The target is a cupin domain-containing protein from Bacteroidota.

Target sequence: MKNYNLQEILDRMDKKPLNKEVFCTTDHLKAQVMHLEAGNTIPPCKMDNDVLFYFLTGEGTITVDNETIRIISGDCVVVPHQAESRSIHAETDLEILAVQGLK

Starting nanobody (VHH), numbered sequentially along the chain: QVQLQESGGGLVQAGGSLRLSCAASGRTFSIFEMGWFRQAPGTEREFVAAIVWSSGNTYYADSVKGRFTISIDKAKNTVYLQMNSLKPEDTAVYYCAALNPFSFSDGWDYWGQGTQVTVSS

Backbone model:
């Protein structure tokens, strides 16, 4: 059994436009926390696995292919591996849990 | 995957200038940030400068502020490091690095092979 306090990890991160830390890797999943400074955008990219994004704090938008939705704290967005792109824009500072499923 | 190739290193006298280039290829559309690091013999690799692709915001180590300038050419997927007022202490292998937020790795995700800069007195 592995236990992680995500807020402790986020609190010790250096604050910069984007920071991230992988805190868990198993045979079947990989998890990181991310801090994205307000006004910054993670550019569109493709990923080979399904990814769950849980927005711990903040507000912004997520775009998957041609669909954009607003996100707020507590939103959970699952992006399937079939999606051609995903991007995230921070209106406020965002703190994000990202979990990638591995085969 | 992203491949990085540095160029522009060489021998220069103290007080001189060099411009380093780093060309990125592969899945470059997902790059958030690029930067330069350096490593002198017997030391750990140290941060030099970085630039955020989308905003153009720049960051510098204190030891190079005012002397080095990082810039990008998005059309060529290339980052530059203009190094002025070079000192013998700047002698090192300079590495280009790129950050991809979705690679799920710590720190900087892609690295070049390095280019040697030697500053003689």
């Amino acid at each position: 059994m592995k236990n992680y306090n995500l807020q402790e990890i986020l609190d010790r991160m250096d604050k910069k436009p984007l920071n991230k830390e992988v805190f868990c890797t198993t045979d079947h999943l990989k998890a990181q926390v991310m801090h994205l400074e307000a006004g910054n955008t993670i550019p569109p990219c493709k990923m080979d696995n399904d990814v769950l994004f849980y927005f711990l704090t903040g507000e912004g938008t997520i775009t998957v292919d041609n669909e954009t939705i607003r996100i707020i704290s507590g939103d959970c967005v699952v992006v399937p591996h079939q999606a051609e792109s995903r991007s995230i824009h921070a209106e406020t500072d965002l703190e994000i849990l990202a979990v990638q499923g591995l085969k | 995957q992203v491949q990085l190739q540095e160029s522009g290193g060489g021998l220069v006298q103290a007080g001189g200038s060099l411009r380093l280039s780093c060309a990125a290829s592969g899945r470059t559309f997902s790059i958030f940030e690029m930067g330069w690091f350096r490593q002198a013999p017997g030391t750990e690799r140290e941060f030099v400068a970085a630039i955020v692709w989308s905003s153009g915001n720049t960051y510098y180590a204190d030891s190079v502020k005012g002397r080095f300038t990082i810039s990008i050419d998005k059309a060529k997927n290339t980052v530059y490091l203009q190094m002025n007022s070079l000192k013998p202490e700047d002698t090192a292998v300079y590495y280009c690095a790129a950050l991809n937020p979705f690679s799920f790795s710590d720190g900087w995700d892609y690295w070049g092979q390095g280019t040697q800069v030697t500053v003689s007195s």

All structures and outcomes below come from computation, not from experiment.

## S103G

The CDR3 mutation S103G is predicted to be deleterious. Ser103 only grazes target Lys20, and glycine makes no lasting contact. So small a loss explains little, though glycine may also loosen the loop. The starting design remains the baseline.

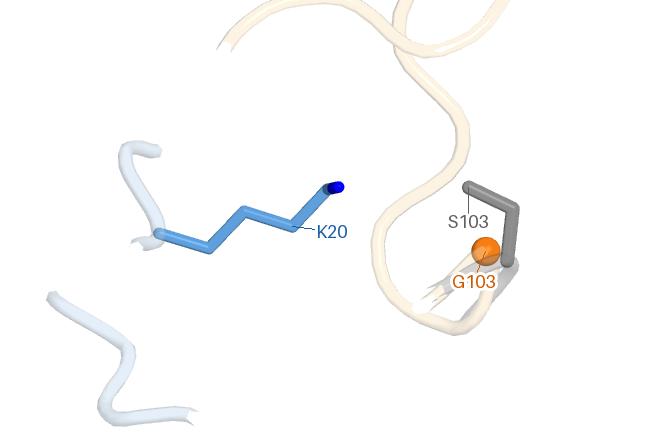
S103G beside target Lys20, with the old side chain in gray, the new residue in orange and the target in blue. Throughout, dashed lines are the polar contacts of just the one model drawn; the text goes by what most predictions agree on, which may be fewer bonds.

## S105D

S105D, in CDR3, is predicted to be neutral and is not kept. Aspartate retains serine's backbone hydrogen bond to target Lys20 and adds a salt bridge with target Lys30, while binder Phe29 loses its packing against target Cys45. The new charge pair brings no evident net benefit.

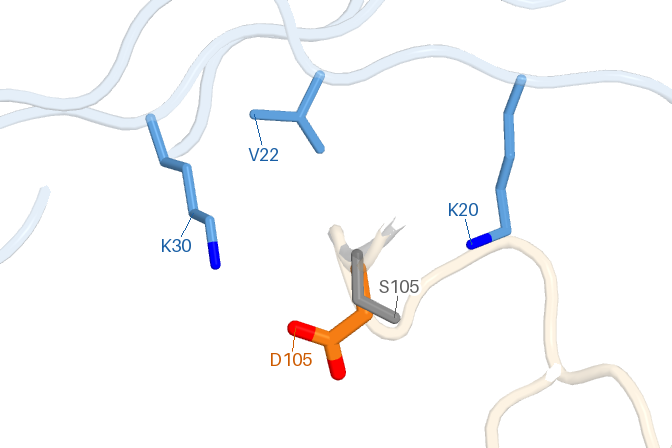
S105D with target Lys20, Val22 and Lys30.

## F104N, D106H and D109Q

Predicted affinity falls sharply with the CDR3 mutations F104N, D106H and D109Q. In the baseline, Phe104 lies against target Lys30, Ala31, Gln32, Met47 and Ala98 through Gln100. Asp106 hydrogen-bonds to the backbone of target Val22, and Asp109 pairs with target Lys20. The variant cannot be placed reliably on the target, and no single mutation can be blamed.

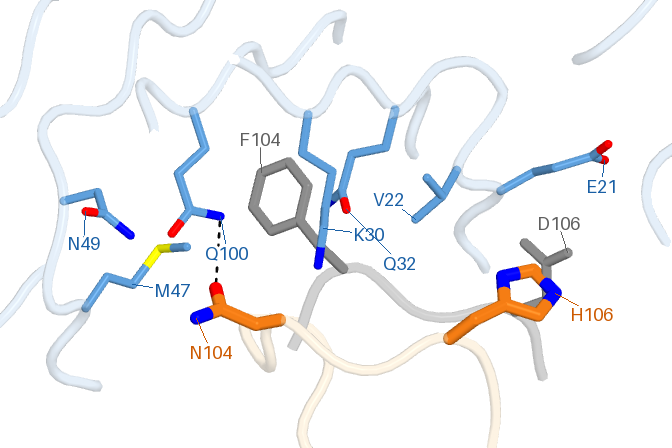
F104N and D106H with target Val22, Lys30, Gln32, Met47 and Gln100.

## D109W

D109W is expected to reduce affinity. Bulky, uncharged tryptophan cannot reproduce the salt bridge from CDR3 to target Lys20, and the binding mode becomes uncertain. This suggests that the acidic side chain matters.

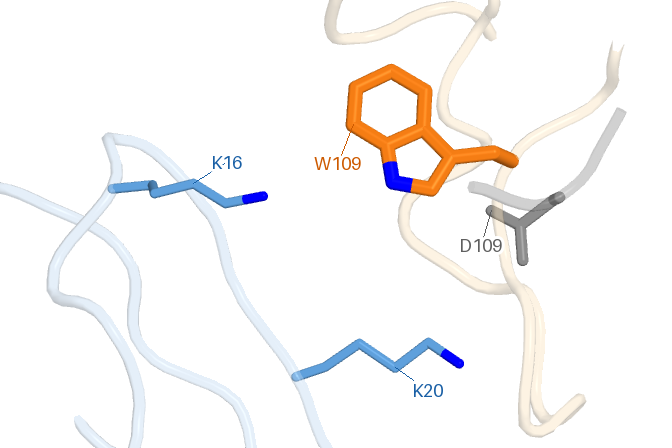
D109W with target Lys16 and Lys20.

## F32R

With F32R in CDR1, the modelled interface deteriorates severely. Phe32 rests on target Pro17, Leu18, Asn40, Thr41 and Pro43, whereas the arginine variant finds no convincing orientation. The proline and leucine surfaces probably suit an aromatic ring better than a flexible, charged chain.

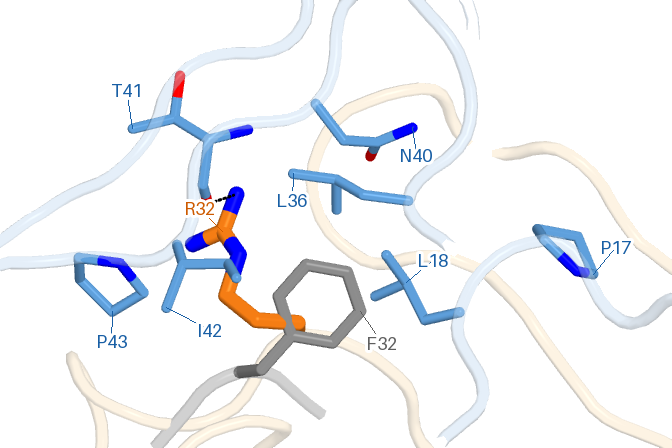
F32R with target Pro17, Leu18, Asn40, Thr41 and Pro43.

## F102D

F102D, in CDR3, leaves predicted affinity about the same. Phe102 contacts target Met34, Ile42, Cys45, Met47, Phe53 and Arg86; aspartate keeps only Cys45. Binder Phe29 also loses its packing on target Cys45, and binder Pro101 its hydrogen bond to target Gln32.

Gains elsewhere in the binder may compensate: Glu33 forms a salt bridge with target Lys16, Pro101 meets target Pro43, and Ser103 makes a backbone hydrogen bond to target Lys20. The baseline stays.

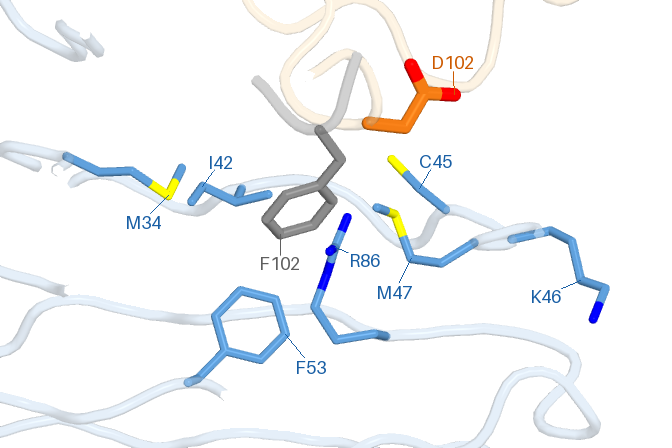
F102D with target Met34, Ile42, Cys45, Met47, Phe53 and Arg86.

## F102V

F102V is predicted to be neutral and is not carried forward. The smaller valine reaches only target Cys45 and Met47. Binder Phe29 and Phe104 lose their packing against target Cys45 and Ala31, respectively. Despite its broad contacts, the ring at position 102 appears dispensable.

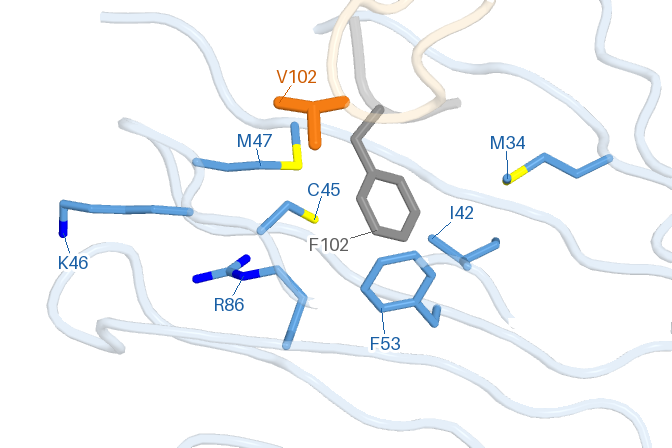
F102V with target Met34, Ile42, Cys45, Met47 and Phe53.

## S30R, F32R and F104G

Combining S30R and F32R in CDR1 with F104G in CDR3 gives a far poorer predicted binder. Ser30, which lies against target Cys45, becomes large and charged, and two well-packed rings disappear. No dependable complex emerges. F32R alone is already strongly deleterious in the predictions, so the other mutations' effects are unclear.

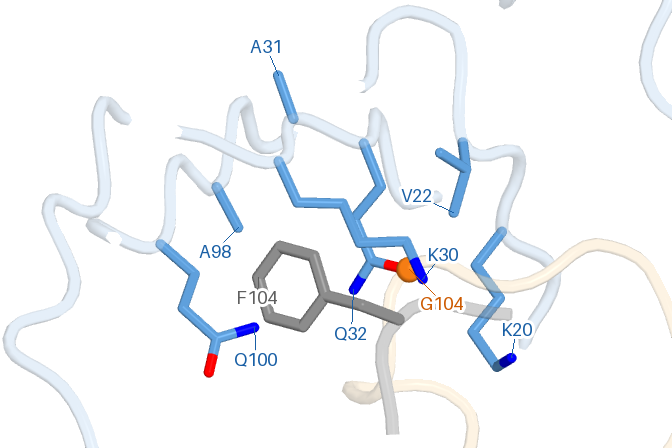
F104G, overlaid on the baseline pose, with target Lys30, Ala31, Gln32, Ala98 and Gln100.

## N100S, S105R and D109S

The modelled interface deteriorates with N100S, S105R and D109S in CDR3. Position 100 still brushes target Lys20 and position 105 keeps its backbone hydrogen bond to it, but Ser109 cannot maintain the salt bridge. Binder Leu99 also stops packing against that lysine, and binder Phe104 loses its backbone hydrogen bond to target Lys30. Removing an acid and adding arginine near these lysines is plausibly unfavorable, though the effects are not separated.

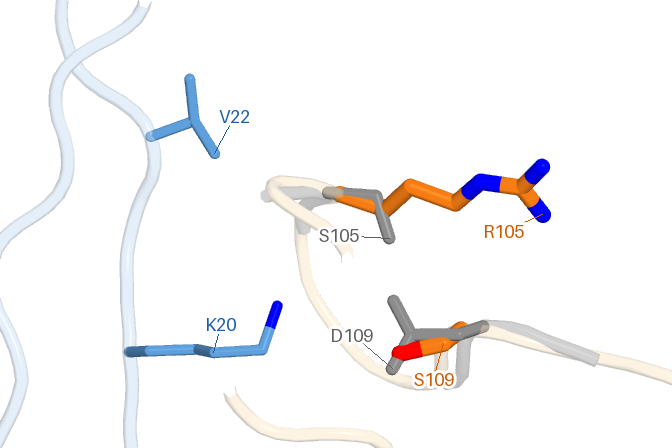
S105R and D109S with target Lys20 and Val22.

## N100Q, F102M and D106S

The modelled interface improves with N100Q, F102M and D106S in CDR3, and this variant becomes the baseline. Met102 keeps the nonpolar contacts with target Met34, Ile42, Cys45, Met47 and Phe53, dropping Arg86. Ser106 preserves the hydrogen bond to the backbone of target Val22, and Gln100, like asparagine, only skims target Lys20. Binder Phe29 loses its packing on target Cys45. Flexible methionine may fit the hydrophobic patch more comfortably, but the gain belongs to the set as a whole.

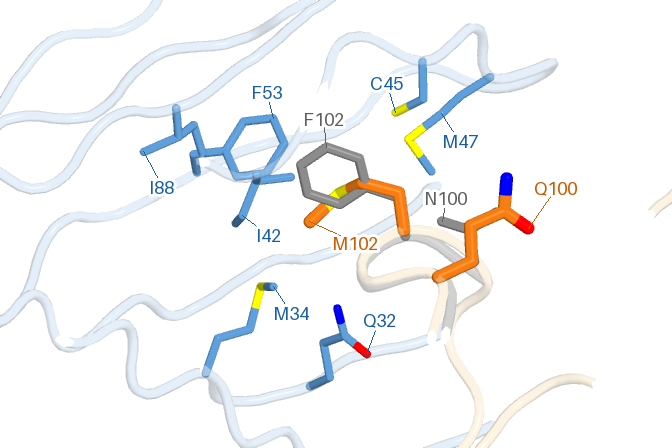
F102M and N100Q with target Gln32, Met34, Ile42, Cys45, Met47 and Phe53.

## F32T

F32T is expected to reduce affinity greatly. In this baseline, the CDR1 ring spans target Pro17, Leu18, Leu36, Asn40, Thr41 and Pro43; with threonine, the binder has no trustworthy placement. Since a small polar residue and a long charged one both fare badly, a broad hydrophobic face is probably what counts.

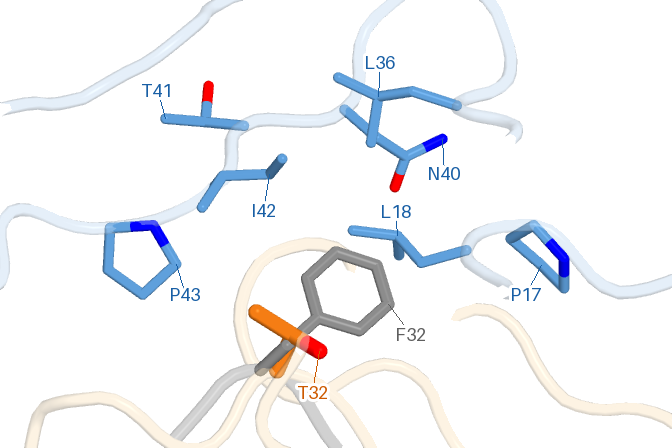
F32T with target Pro17, Leu18, Leu36, Asn40, Thr41 and Pro43.

## N57S

Predicted affinity rises with N57S in CDR2, which joins the baseline. Neither asparagine nor serine contacts the target consistently. Binder Pro101 gains packing against target Pro43, so the effect may be indirect; local contacts do not explain it.

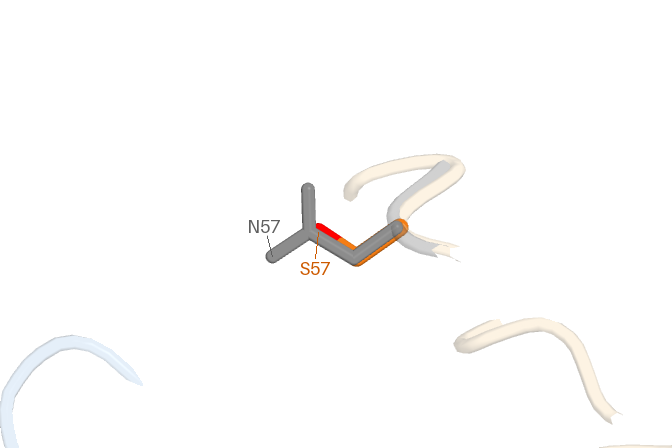
N57S, with no target residue near enough to show.

## F29Q, S30N and V52T

F29Q and S30N in CDR1, together with V52T in CDR2, make a poorer predicted binder. Position 29 stays marginal near target Pro43, and Asn30 settles against target Cys45, which serine only brushes in this baseline. Val52 packs against target Pro17, whereas the more polar threonine merely grazes target Pro17 and Asn40. That loss may outweigh the gain, but V52T is not tested alone.

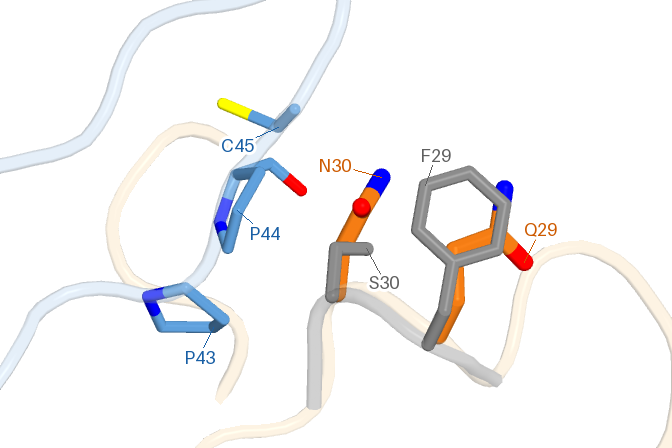
S30N and F29Q with target Pro43, Pro44 and Cys45.

## E33R, P101G and S106R

E33R in CDR1, with P101G and S106R in CDR3, is predicted to be strongly deleterious. Baseline Pro101 sits against target Leu18, Ile42 and Pro43 and makes a backbone hydrogen bond to target Gln32. Ser106 bonds to target Val22, and Glu33 lightly touches target Lys16, Pro17 and Leu18. The variant's binding geometry is unresolved. Lost proline packing, a looser loop and positive charge near target lysines could all contribute.

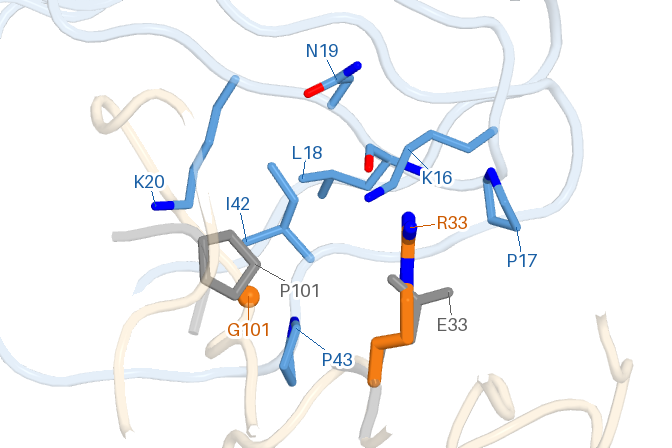
P101G and E33R, overlaid on the baseline pose, with target Lys16, Leu18, Lys20, Ile42 and Pro43.

## F29S

F29S, in CDR1, is expected to enhance affinity and enters the baseline. Both side chains make only glancing contact with target Pro43 and Pro44. The ring seems unnecessary here, but the contacts do not reveal why serine is preferred.

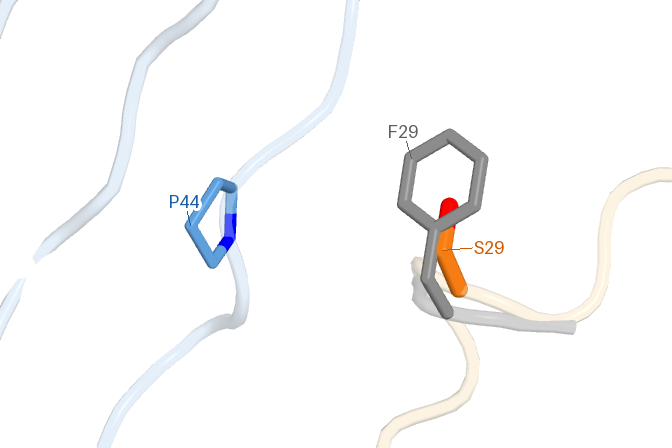
F29S beside target Pro44.

## G107Y

Predicted affinity falls with G107Y in CDR3. Tyrosine trades glycine's backbone hydrogen bond to target Lys20 for a hydrogen bond to target Lys16. Binder Gln100 gains a backbone bond to target Lys20, but binder Ser105 and Ser106 lose their bonds to target Lys20 and Val22. The large side chain probably reshapes this stretch of the loop.

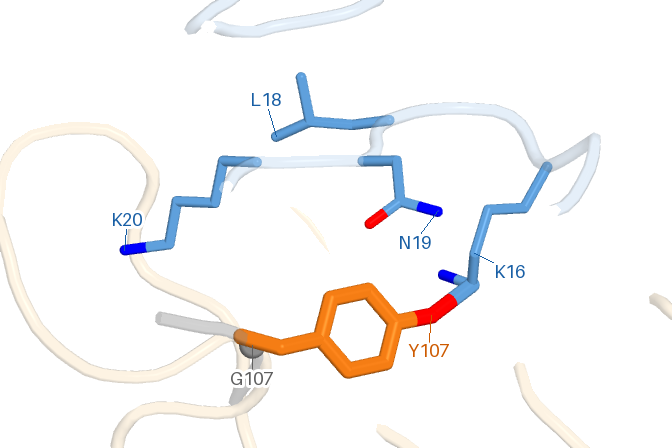
G107Y with target Lys16, Leu18, Asn19 and Lys20.

## Final design

The best design carries F29S, N57S, N100Q, F102M and D106S. It is a far better predicted binder than the start, with a confidently modelled interface.

Final sequence: QVQLQESGGGLVQAGGSLRLSCAASGRTSSIFEMGWFRQAPGTEREFVAAIVWSSGSTYYADSVKGRFTISIDKAKNTVYLQMNSLKPEDTAVYYCAALQPMSFSSGWDYWGQGTQVTVSS

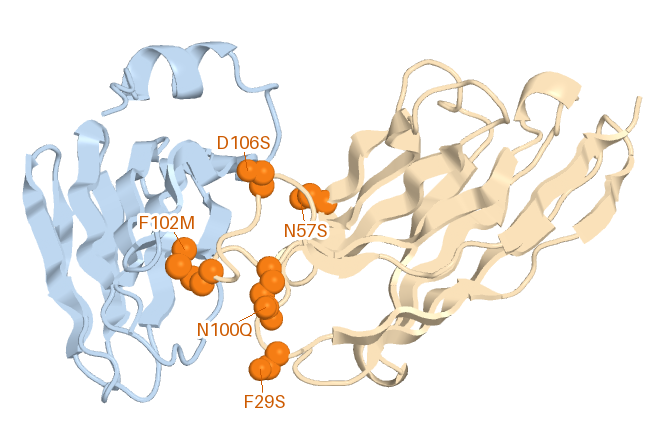
The final complex, with the target in pale blue, the binder in pale orange and mutated side chains as orange spheres.

## What the predictions favor

The clearest preference is for phenylalanine at binder position 32, covering the target surface around Pro17, Leu18 and Pro43. The predictions also favor keeping Pro101 against target Leu18 and Ile42, Phe104 across the target strands bearing Lys30 and Ala98, and Val52 on target Pro17, although these are mutated only in combinations. Position 102 is tolerant, with methionine covering the hydrophobic patch in the best design.

The favored polar contacts center on target Lys20, with a salt bridge from binder Asp109 and backbone hydrogen bonds from binder Ser105 and Gly107. Serine or aspartate at binder position 106 can bond to the backbone of target Val22.

The predictions argue against polar or charged replacements at binder position 32, loss of the acid at 109 and bulk at 107. Every variant that adds arginine also fares worse, though only F32R tests it alone.